# Fitting a nanobody to a cyanobacterial HicB antitoxin

The surface this nanobody covers is made of strands, an adjoining loop and a helical face, and it mixes hydrophobic side chains with charged, mostly acidic ones. It belongs to a HicB family antitoxin from a type II toxin-antitoxin system of Cyanophyceae, and the sequence used may be just one domain.

Target: MLNYKGYTGQLNIDIEAGLIFGRVLGIRDVVTFKGDTVVEAKQAFQDSVDDYLEFCQELGQEPD

Starting nanobody: QVQLQESGGGLEQAGDSLRLSCAASGLTSSNYTMGWFRQAPGKEREFVAYIDGSDGSTYYTNSVKGRFTISRDNAKNTVYLQMNSLKPEDTAVYYCARALGNSADRYEEVYHYWGQGTQVTVSS

Modelled complex:
């Protein structure tokens, strides 16, 4: 489980594809991310949380 | 604020080509995924194509494979859909969409920014 700015990211490994997929948990919006390595997937998670927060700000929506 | 604006729709004959554009404005991360969807009269909106934000890989619904090409110009923040060998079945309103996060997917639930749509009509 990843943590960033109070958000939790769940990782799943697709061994056949050689990819790591993830989703931001505990929010109403669907926000997903991926990377070829754990380091890349962690960075993609953090970027996705930042993107989600910017999206909420642009809409005037309170983040979850 | 992110805004998406489609353009390039029109009336075409079967077999013709048409290129749609989707201009994105506002601050966006470099890792965003863009997609095209379409809605024919009396039908649900369906997936057409996406281009992955992380690596630029593309994916197409089966009915457009080999005829449509999605591409991106990052310098202009613009995504294109080149539509060749048009068929009357391609008649629809075409929508451009942007996902949150860098993951590519065909499901419209992952797309949170949407354009207003551009009409493409293909006569037989």
């Amino acid at each position: 489980m990843l943590n960033y700015k109070g958000y939790t990211g769940q990782l799943n490994i697709d061994i056949e594809a050689g990819l790591i997929f993830g989703r931001v948990l505990g929010i109403r919006d669907v926000v997903t991310f991926k990377g070829d390595t754990v380091v890349e997937a962690k960075q993609a998670f953090q970027d996705s949380v930042d993107d989600y927060l910017e999206f909420c700000q642009e809409l005037g929506q309170e983040p979850d | 604020q992110v805004q998406l604006q489609e353009s390039g729709g029109g009336l075409e004959q079967a077999g013709d080509s048409l290129r749609l554009s989707c201009a994105a404005s506002g601050l966006t991360s470099s890792n965003y995924t863009m997609g095209w969807f379409r809605q024919a009269p009396g039908k649900e909106r369906e997936f057409v194509a996406y281009i992955d934000g992380s690596d630029g890989s593309t994916y197409y619904t089966n009915s457009v494979k080999g005829r449509f090409t999605i591409s991106r110009d990052n310098a202009k923040n613009t995504v294109y859909l080149q539509m060749n060998s048009l068929k009357p079945e391609d008649t629809a309103v075409y929508y451009c969409a942007r996902a949150l996060g860098n993951s590519a997917d065909r499901y419209e639930e992952v797309y949170h920014y949407w354009g207003q749509g551009t009409q493409v009509t293909v006569s037989s």

Every structure and every effect on binding here is a computed estimate, plausible but never measured. Numbering runs sequentially along each chain, with no antibody scheme, and "position" always refers to the binder. Each round alters the template, meaning the best design so far.

## Round 1

In CDR3, L100 lies against target V31 and F55, while S103 hydrogen-bonds to target T32 and touches F33. What follows from L to F at position 100 and S to Y at position 103?

Result: The design ranks about the same, so the template stays. F100 additionally reaches target D51 and Y52. Y103 adds F21 and K34, and bonds to T32 through the backbone. Both sites seem to have room for a ring, but the extra contact brings no net gain.

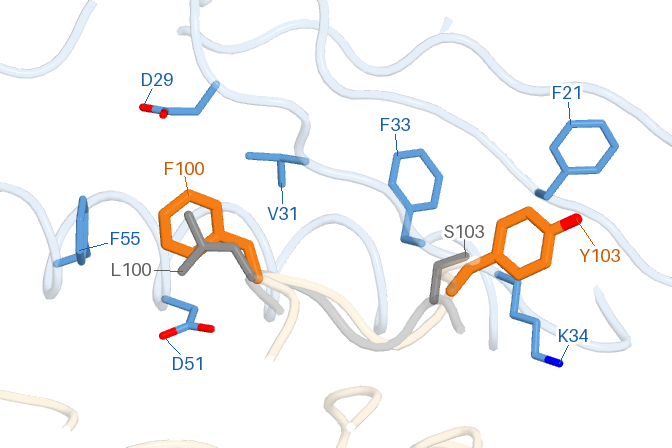
L to F at position 100 and S to Y at position 103 near target V31, F33 and F55, with old side chains gray, new ones orange and target residues blue. These views use one predicted model apiece and draw its polar contacts as dashes; the text goes by what most predictions agree on, which may be fewer bonds.

## Round 2

The backbone of G101 in CDR3 hydrogen-bonds to target D51, and S103 rests on target T32 and F33. How does the design fare with G to D at position 101 and S to G at position 103?

Result: It ranks lower, with no reliable placement on the target. The new aspartate may be repelled by target D51, and glycine gives up the serine's side-chain contacts.

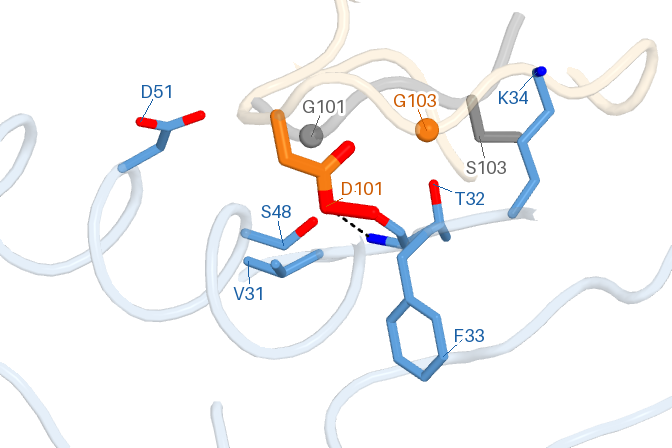
G to D at position 101 and S to G at position 103, with target T32, F33 and D51.

## Round 3

In CDR3, N102 hydrogen-bonds to the backbone of target K34, and Y113 lies on target F55 while bonding to E58. What about N to W at position 102 and Y to L at position 113?

Result: The pair is expected to reduce affinity, and the binding mode becomes uncertain. Both polar contacts are probably lost, since tryptophan lacks the compact amide and leucine has no hydroxyl.

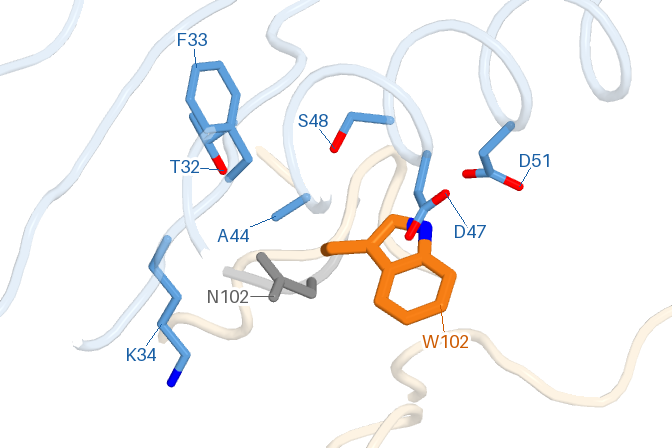
N to W at position 102, with target F33, K34 and A44.

## Round 4

L27 in CDR1 grazes target E58. In CDR2, D52 forms a salt bridge with target K34, which S54 just brushes. What comes of L to D at position 27, D to T at position 52 and S to V at position 54?

Result: The modelled interface deteriorates, leaving no dependable arrangement. Threonine cannot keep the salt bridge, and D27 would bring negative charge toward an acidic helix. Either could contribute.

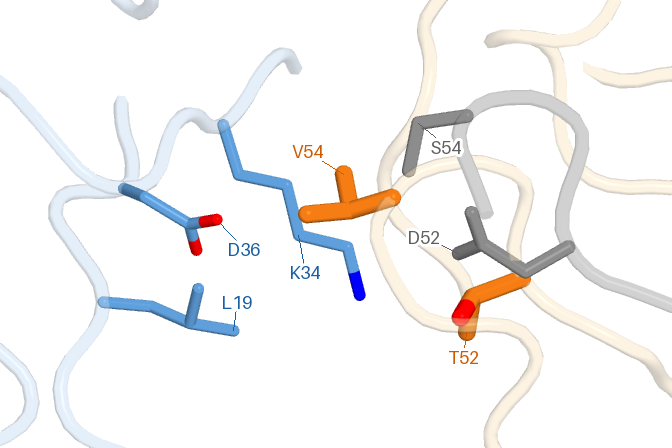
D to T at position 52 and S to V at position 54, with target L19, K34 and D36.

## Round 5

S54 skims target K34, G101 bonds to target D51, and S103 bonds to target T32. What is the effect of S to R at position 54, G to R at position 101 and S to G at position 103?

Result: This combination is predicted to diminish binding, and its docking is unresolved. Although the target is acidic overall, R54 would sit near its positive K34, and R101 may be too large for a glycine's place.

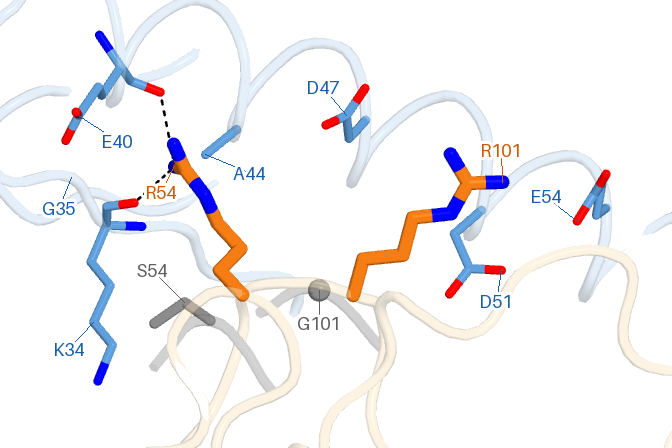
G to R at position 101 and S to R at position 54, with target K34, D47 and D51.

## Round 6

D52 and N102 both hold target K34, and Y113 meets target F55 and E58. Where do D to L at position 52, N to D at position 102 and Y to R at position 113 lead?

Result: The variant ranks lower and finds no trustworthy fit. Plausibly, it gives up too much at once: a charge pair, an amide that can donate hydrogen bonds, and an aromatic ring.

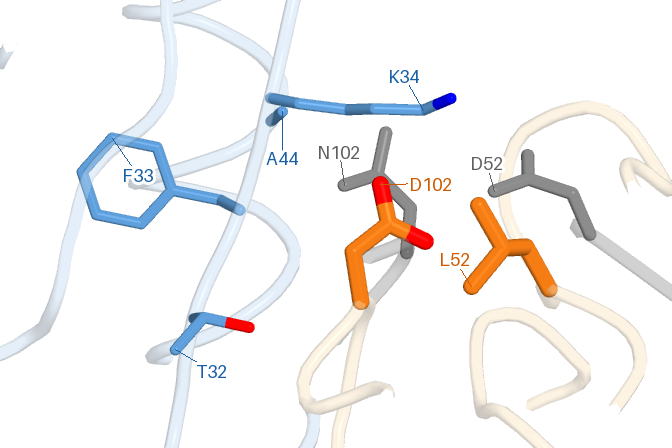
N to D at position 102 and D to L at position 52, with target T32, F33 and K34.

## Round 7

A99 in CDR3 has no regular contact with the target, S54 borders target K34, and G101 bonds to target D51. What happens with S to Y at position 54, A to Y at position 99 and G to Y at position 101?

Result: The changes are expected to reduce affinity, and no convincing complex emerges. Large rings in place of small residues may crowd the interface or distort CDR3.

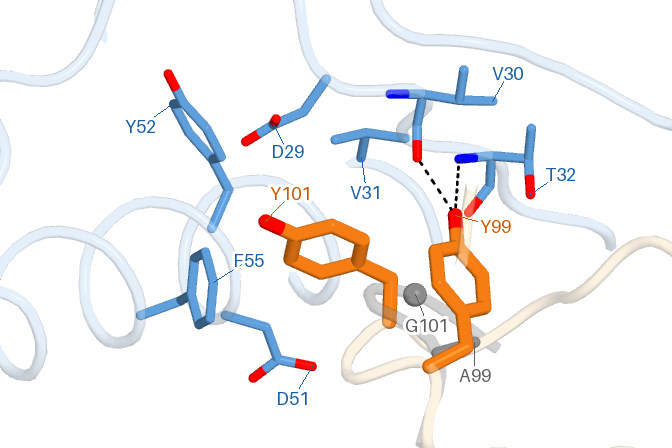
G to Y at position 101 and A to Y at position 99, with target V31, D51 and F55.

## Round 8

N31 in CDR1 makes no lasting target contact. In CDR3, S103 bonds to target T32 and E109 grazes target V30. How do N to G at position 31, S to N at position 103 and E to R at position 109 compare?

Result: Predicted binding is essentially unchanged, and the template is kept. N103 reproduces the serine's hydrogen bond and its contacts with target T32 and F33, which probably explains the tie. Neither G31 nor R109 engages the target steadily.

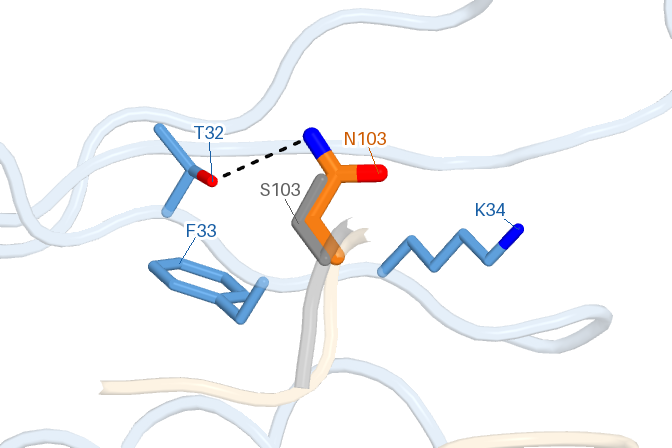
S to N at position 103, with target T32, F33 and K34.

## Round 9

A99 has no consistent target partner, while L100 sits on target V31 and F55. What do A to S at position 99 and L to F at position 100 do?

Result: The modelled interface holds level, so neither change is adopted. S99 stays out of contact, and F100 again extends to target D51 and Y52. As in round 1, more hydrophobic surface here does not appear to be enough.

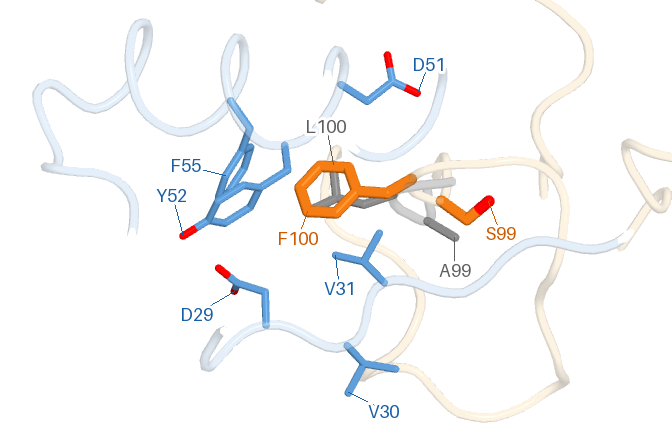
L to F at position 100 and A to S at position 99, with target V31, Y52 and F55.

## Round 10

Within CDR3, L100 contacts target V31 and F55, A104 brushes target K34, and V110 leans on target V30. What follows from L to Y at position 100, A to D at position 104 and V to L at position 110?

Result: The design ranks lower and cannot be placed with confidence. Phenylalanine fits at position 100, so the added hydroxyl or either of the other changes may be responsible. The contacts do not settle which.

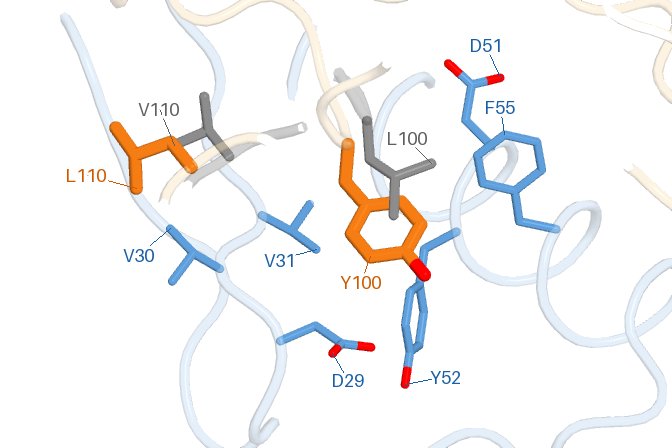
L to Y at position 100 and V to L at position 110, with target V30, V31 and F55.

## Round 11

A99 stays clear of the target, whereas Y113 engages target F55 and E58. How does the template respond to A to I at position 99 and Y to L at position 113?

Result: The modelled interface deteriorates, and the orientation is left in doubt. Every replacement of Y113 has gone this way, suggesting that its ring and hydroxyl matter, though it never changes alone.

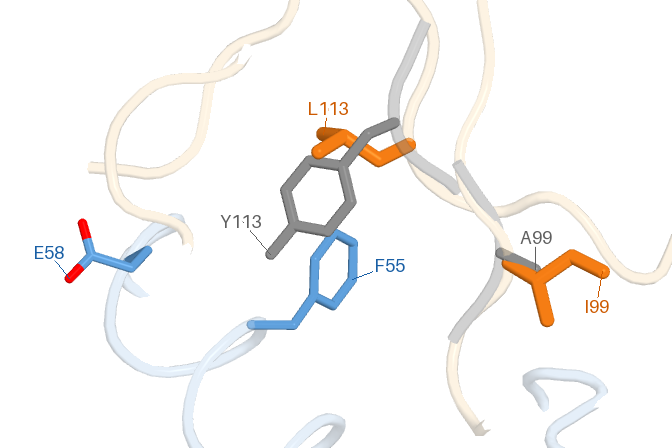
Y to L at position 113 and A to I at position 99, with target F55 and E58.

## Round 12

D52 pairs with target K34, and the G101 backbone with target D51. What is the outcome of D to Q at position 52 and G to Q at position 101?

Result: Together they are predicted to diminish binding, with no settled geometry. Glutamine is polar but cannot form the salt bridge at position 52, and it may be too bulky at position 101.

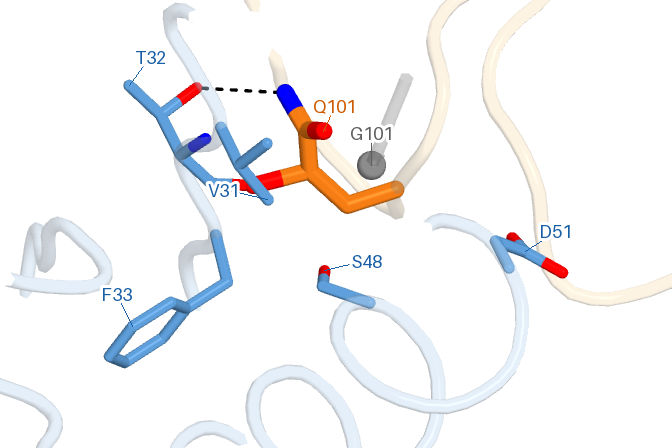
G to Q at position 101, with target V31, S48 and D51.

## Round 13

L27 makes only glancing contact with target E58, and L100 rests on target V31 and F55. What comes of L to R at position 27 and L to H at position 100?

Result: The pair is expected to enhance affinity and becomes the template. R27 forms a salt bridge with target D51 and lies against E54. H100 keeps V31 and F55, adds Y52, and hydrogen-bonds to D51. Nearby, binder S103 now bonds to target T32 through the backbone.

Arginine complements the acidic helix, while histidine combines a ring with a polar group that phenylalanine lacks. Either or both may account for the gain.

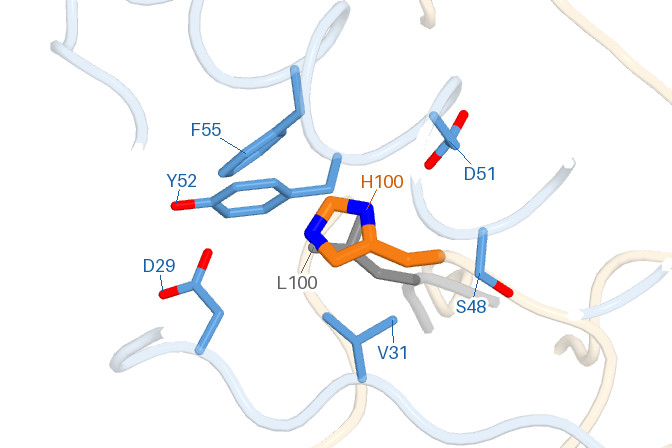
L to H at position 100, with target V31, D51, Y52 and F55.

## Round 14

R27 and H100 both make polar contacts with target D51. What happens with R to T at position 27 and H to E at position 100?

Result: The design ranks far lower and loses any credible docking. Threonine removes a positive charge while glutamate puts a negative one beside target D51, probably turning attraction into repulsion.

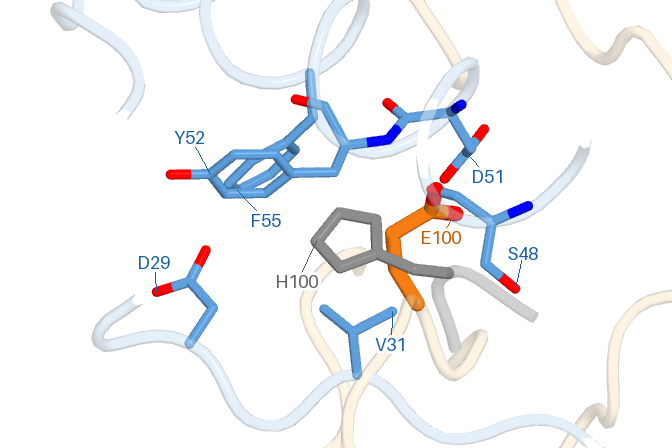
H to E at position 100, overlaid on the template's pose, with target V31, D51 and F55.

## Round 15

Y32 in CDR1 lies against target D51, and R106 in CDR3 has no persistent target contact. What is the effect of Y to R at position 32 and R to E at position 106?

Result: The modelled interface improves, and both changes are carried forward. R32 touches target D47 and D51 and hydrogen-bonds to the D47 backbone, while binder H100 settles against D51. More positive charge at the acidic helix is a likely reason, though E106, still out of contact, could help indirectly.

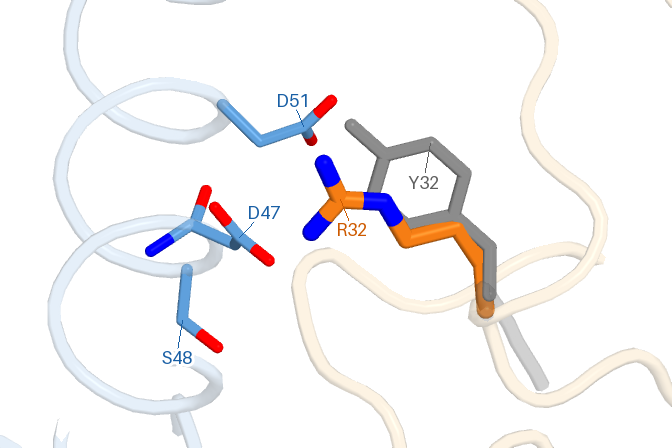
Y to R at position 32, with target D47, S48 and D51.

## Round 16

In this template S54 touches target K34, and both E109 and V110 touch target V30. What about S to N at position 54, E to L at position 109 and V to Y at position 110?

Result: This set is predicted to boost binding and becomes the template. Each new residue keeps its predecessor's partner, so the contacts offer little explanation. Leucine and tyrosine may cover the hydrophobic V30 more fully.

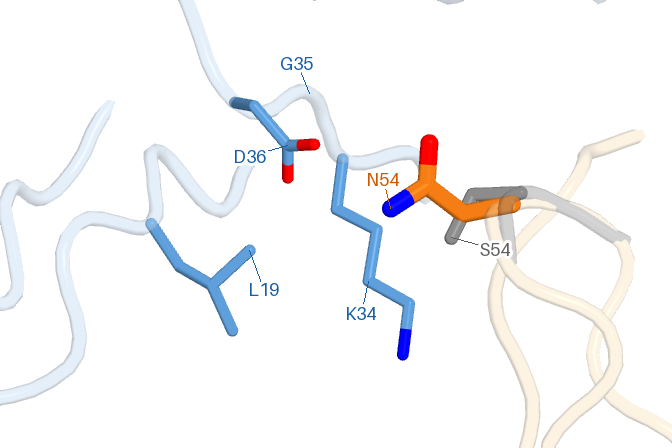
S to N at position 54, with target L19, K34 and D36.

## Round 17

D52 holds its salt bridge to target K34, while T33 in CDR1 and Y107 in CDR3 make no steady contact. Where do T to A at position 33, D to E at position 52 and Y to S at position 107 lead?

Result: The variant ranks higher, and all its changes are kept. E52 preserves the salt bridge, unlike the neutral replacements tried earlier. A33 and S107 stay off the target, but binder N102 gains contact with target F33, and binder Y110 with target T32. The longer acid or the smaller neighbours may let the loops sit closer.

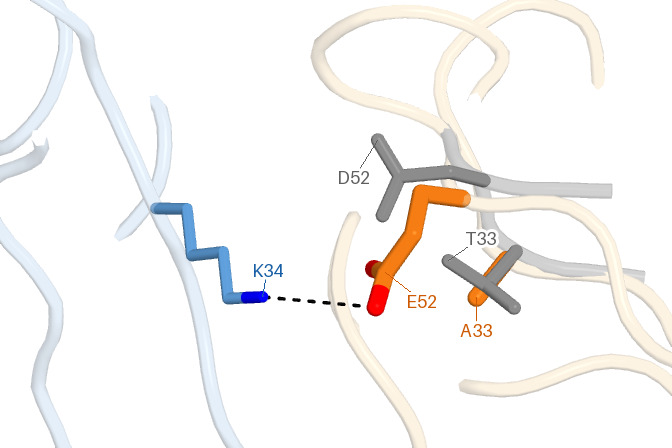
D to E at position 52 and T to A at position 33, with target K34.

## Round 18

R27 now forms salt bridges with target D51, E54 and E58. H100 bonds to D51 amid target V31, Y52 and F55. What follows from R to L at position 27 and H to L at position 100?

Result: Restoring the leucines is expected to reduce affinity, so the template stands. L27 retains only contact with E54, and L100 keeps the histidine's neighbours but not its hydrogen bond. Binder R32 gains a salt bridge to D51 as binder R98 loses one. With the nonpolar contacts largely intact, the lost polar interactions are the likely cause.

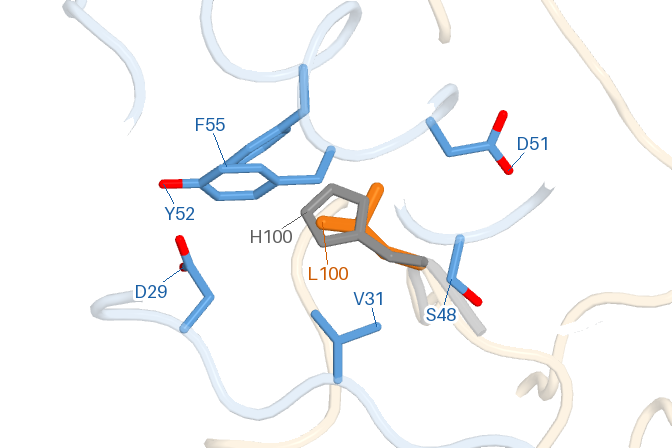
H to L at position 100, with target V31, D51, Y52 and F55.

## Round 19

N54 touches target K34, and G101 skims target V31, T32 and S48. S103 lies along target T32, F33 and K34, with a backbone bond to T32. How does the design fare with N to Q at position 54, G to A at position 101 and S to A at position 103?

Result: It ranks lower, and the template is retained. Q54 adds a hydrogen bond to target D36, and A101 makes only light contacts. A103 keeps the backbone bond but no longer nestles against T32, and binder R32 trades its bond to the target's D47 backbone for a salt bridge to D51. The contacts leave the cause unclear, though even a methyl at position 101 might shift the loop.

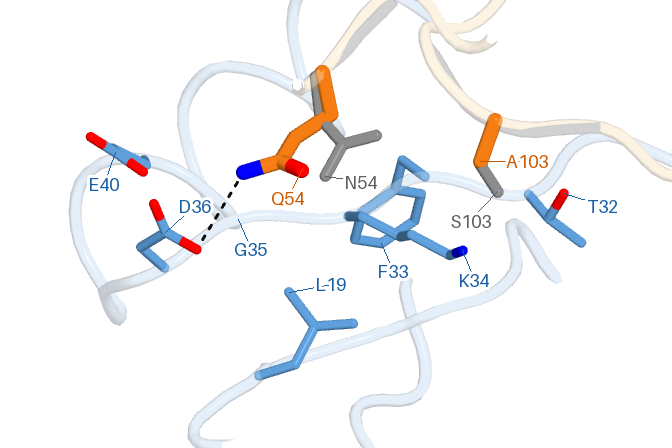
S to A at position 103 and N to Q at position 54, with target T32, K34 and D36.

## The best design

The round 17 template, which gathers the changes from rounds 13, 15, 16 and 17, is the best overall. It ranks far higher than the start, and its interface is predicted with confidence.

Final nanobody: QVQLQESGGGLEQAGDSLRLSCAASGRTSSNRAMGWFRQAPGKEREFVAYIEGNDGSTYYTNSVKGRFTISRDNAKNTVYLQMNSLKPEDTAVYYCARAHGNSADESELYYHYWGQGTQVTVSS

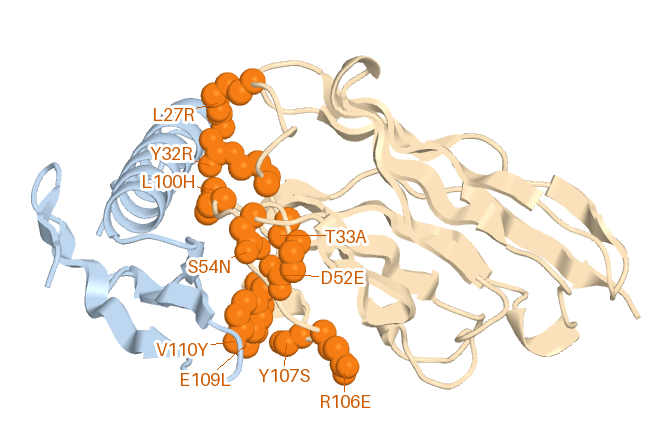
The final complex, with the target pale blue, the binder pale orange and side chains that differ from the start as orange spheres.

## What the predictions favor

On the target's acidic helix, the predictions favor positive charge and hydrogen-bond donors. Binder R27 reaches target D51, E54 and E58, binder R32 reaches D47 and D51, and binder R98 pairs with D51. Polar rings suit the border with the hydrophobic patch, where binder H100 and Y113 each bond to D51 while touching target F55.

Along the strand, target K34 calls for an acid at position 52, with N54 alongside. Binder N102 and a small polar residue at position 103 supply hydrogen bonds to the target's K34 and T32. In the loop, target V30 is covered by binder L109 and Y110, while binder H112 bonds to its backbone.

The predictions discourage acids at positions 27, 100 and 101, a neutral residue at position 52, bulk at position 99, and replacing G101, N102 or Y113. Because every round combines changes, these preferences are inferred from patterns and none is established alone.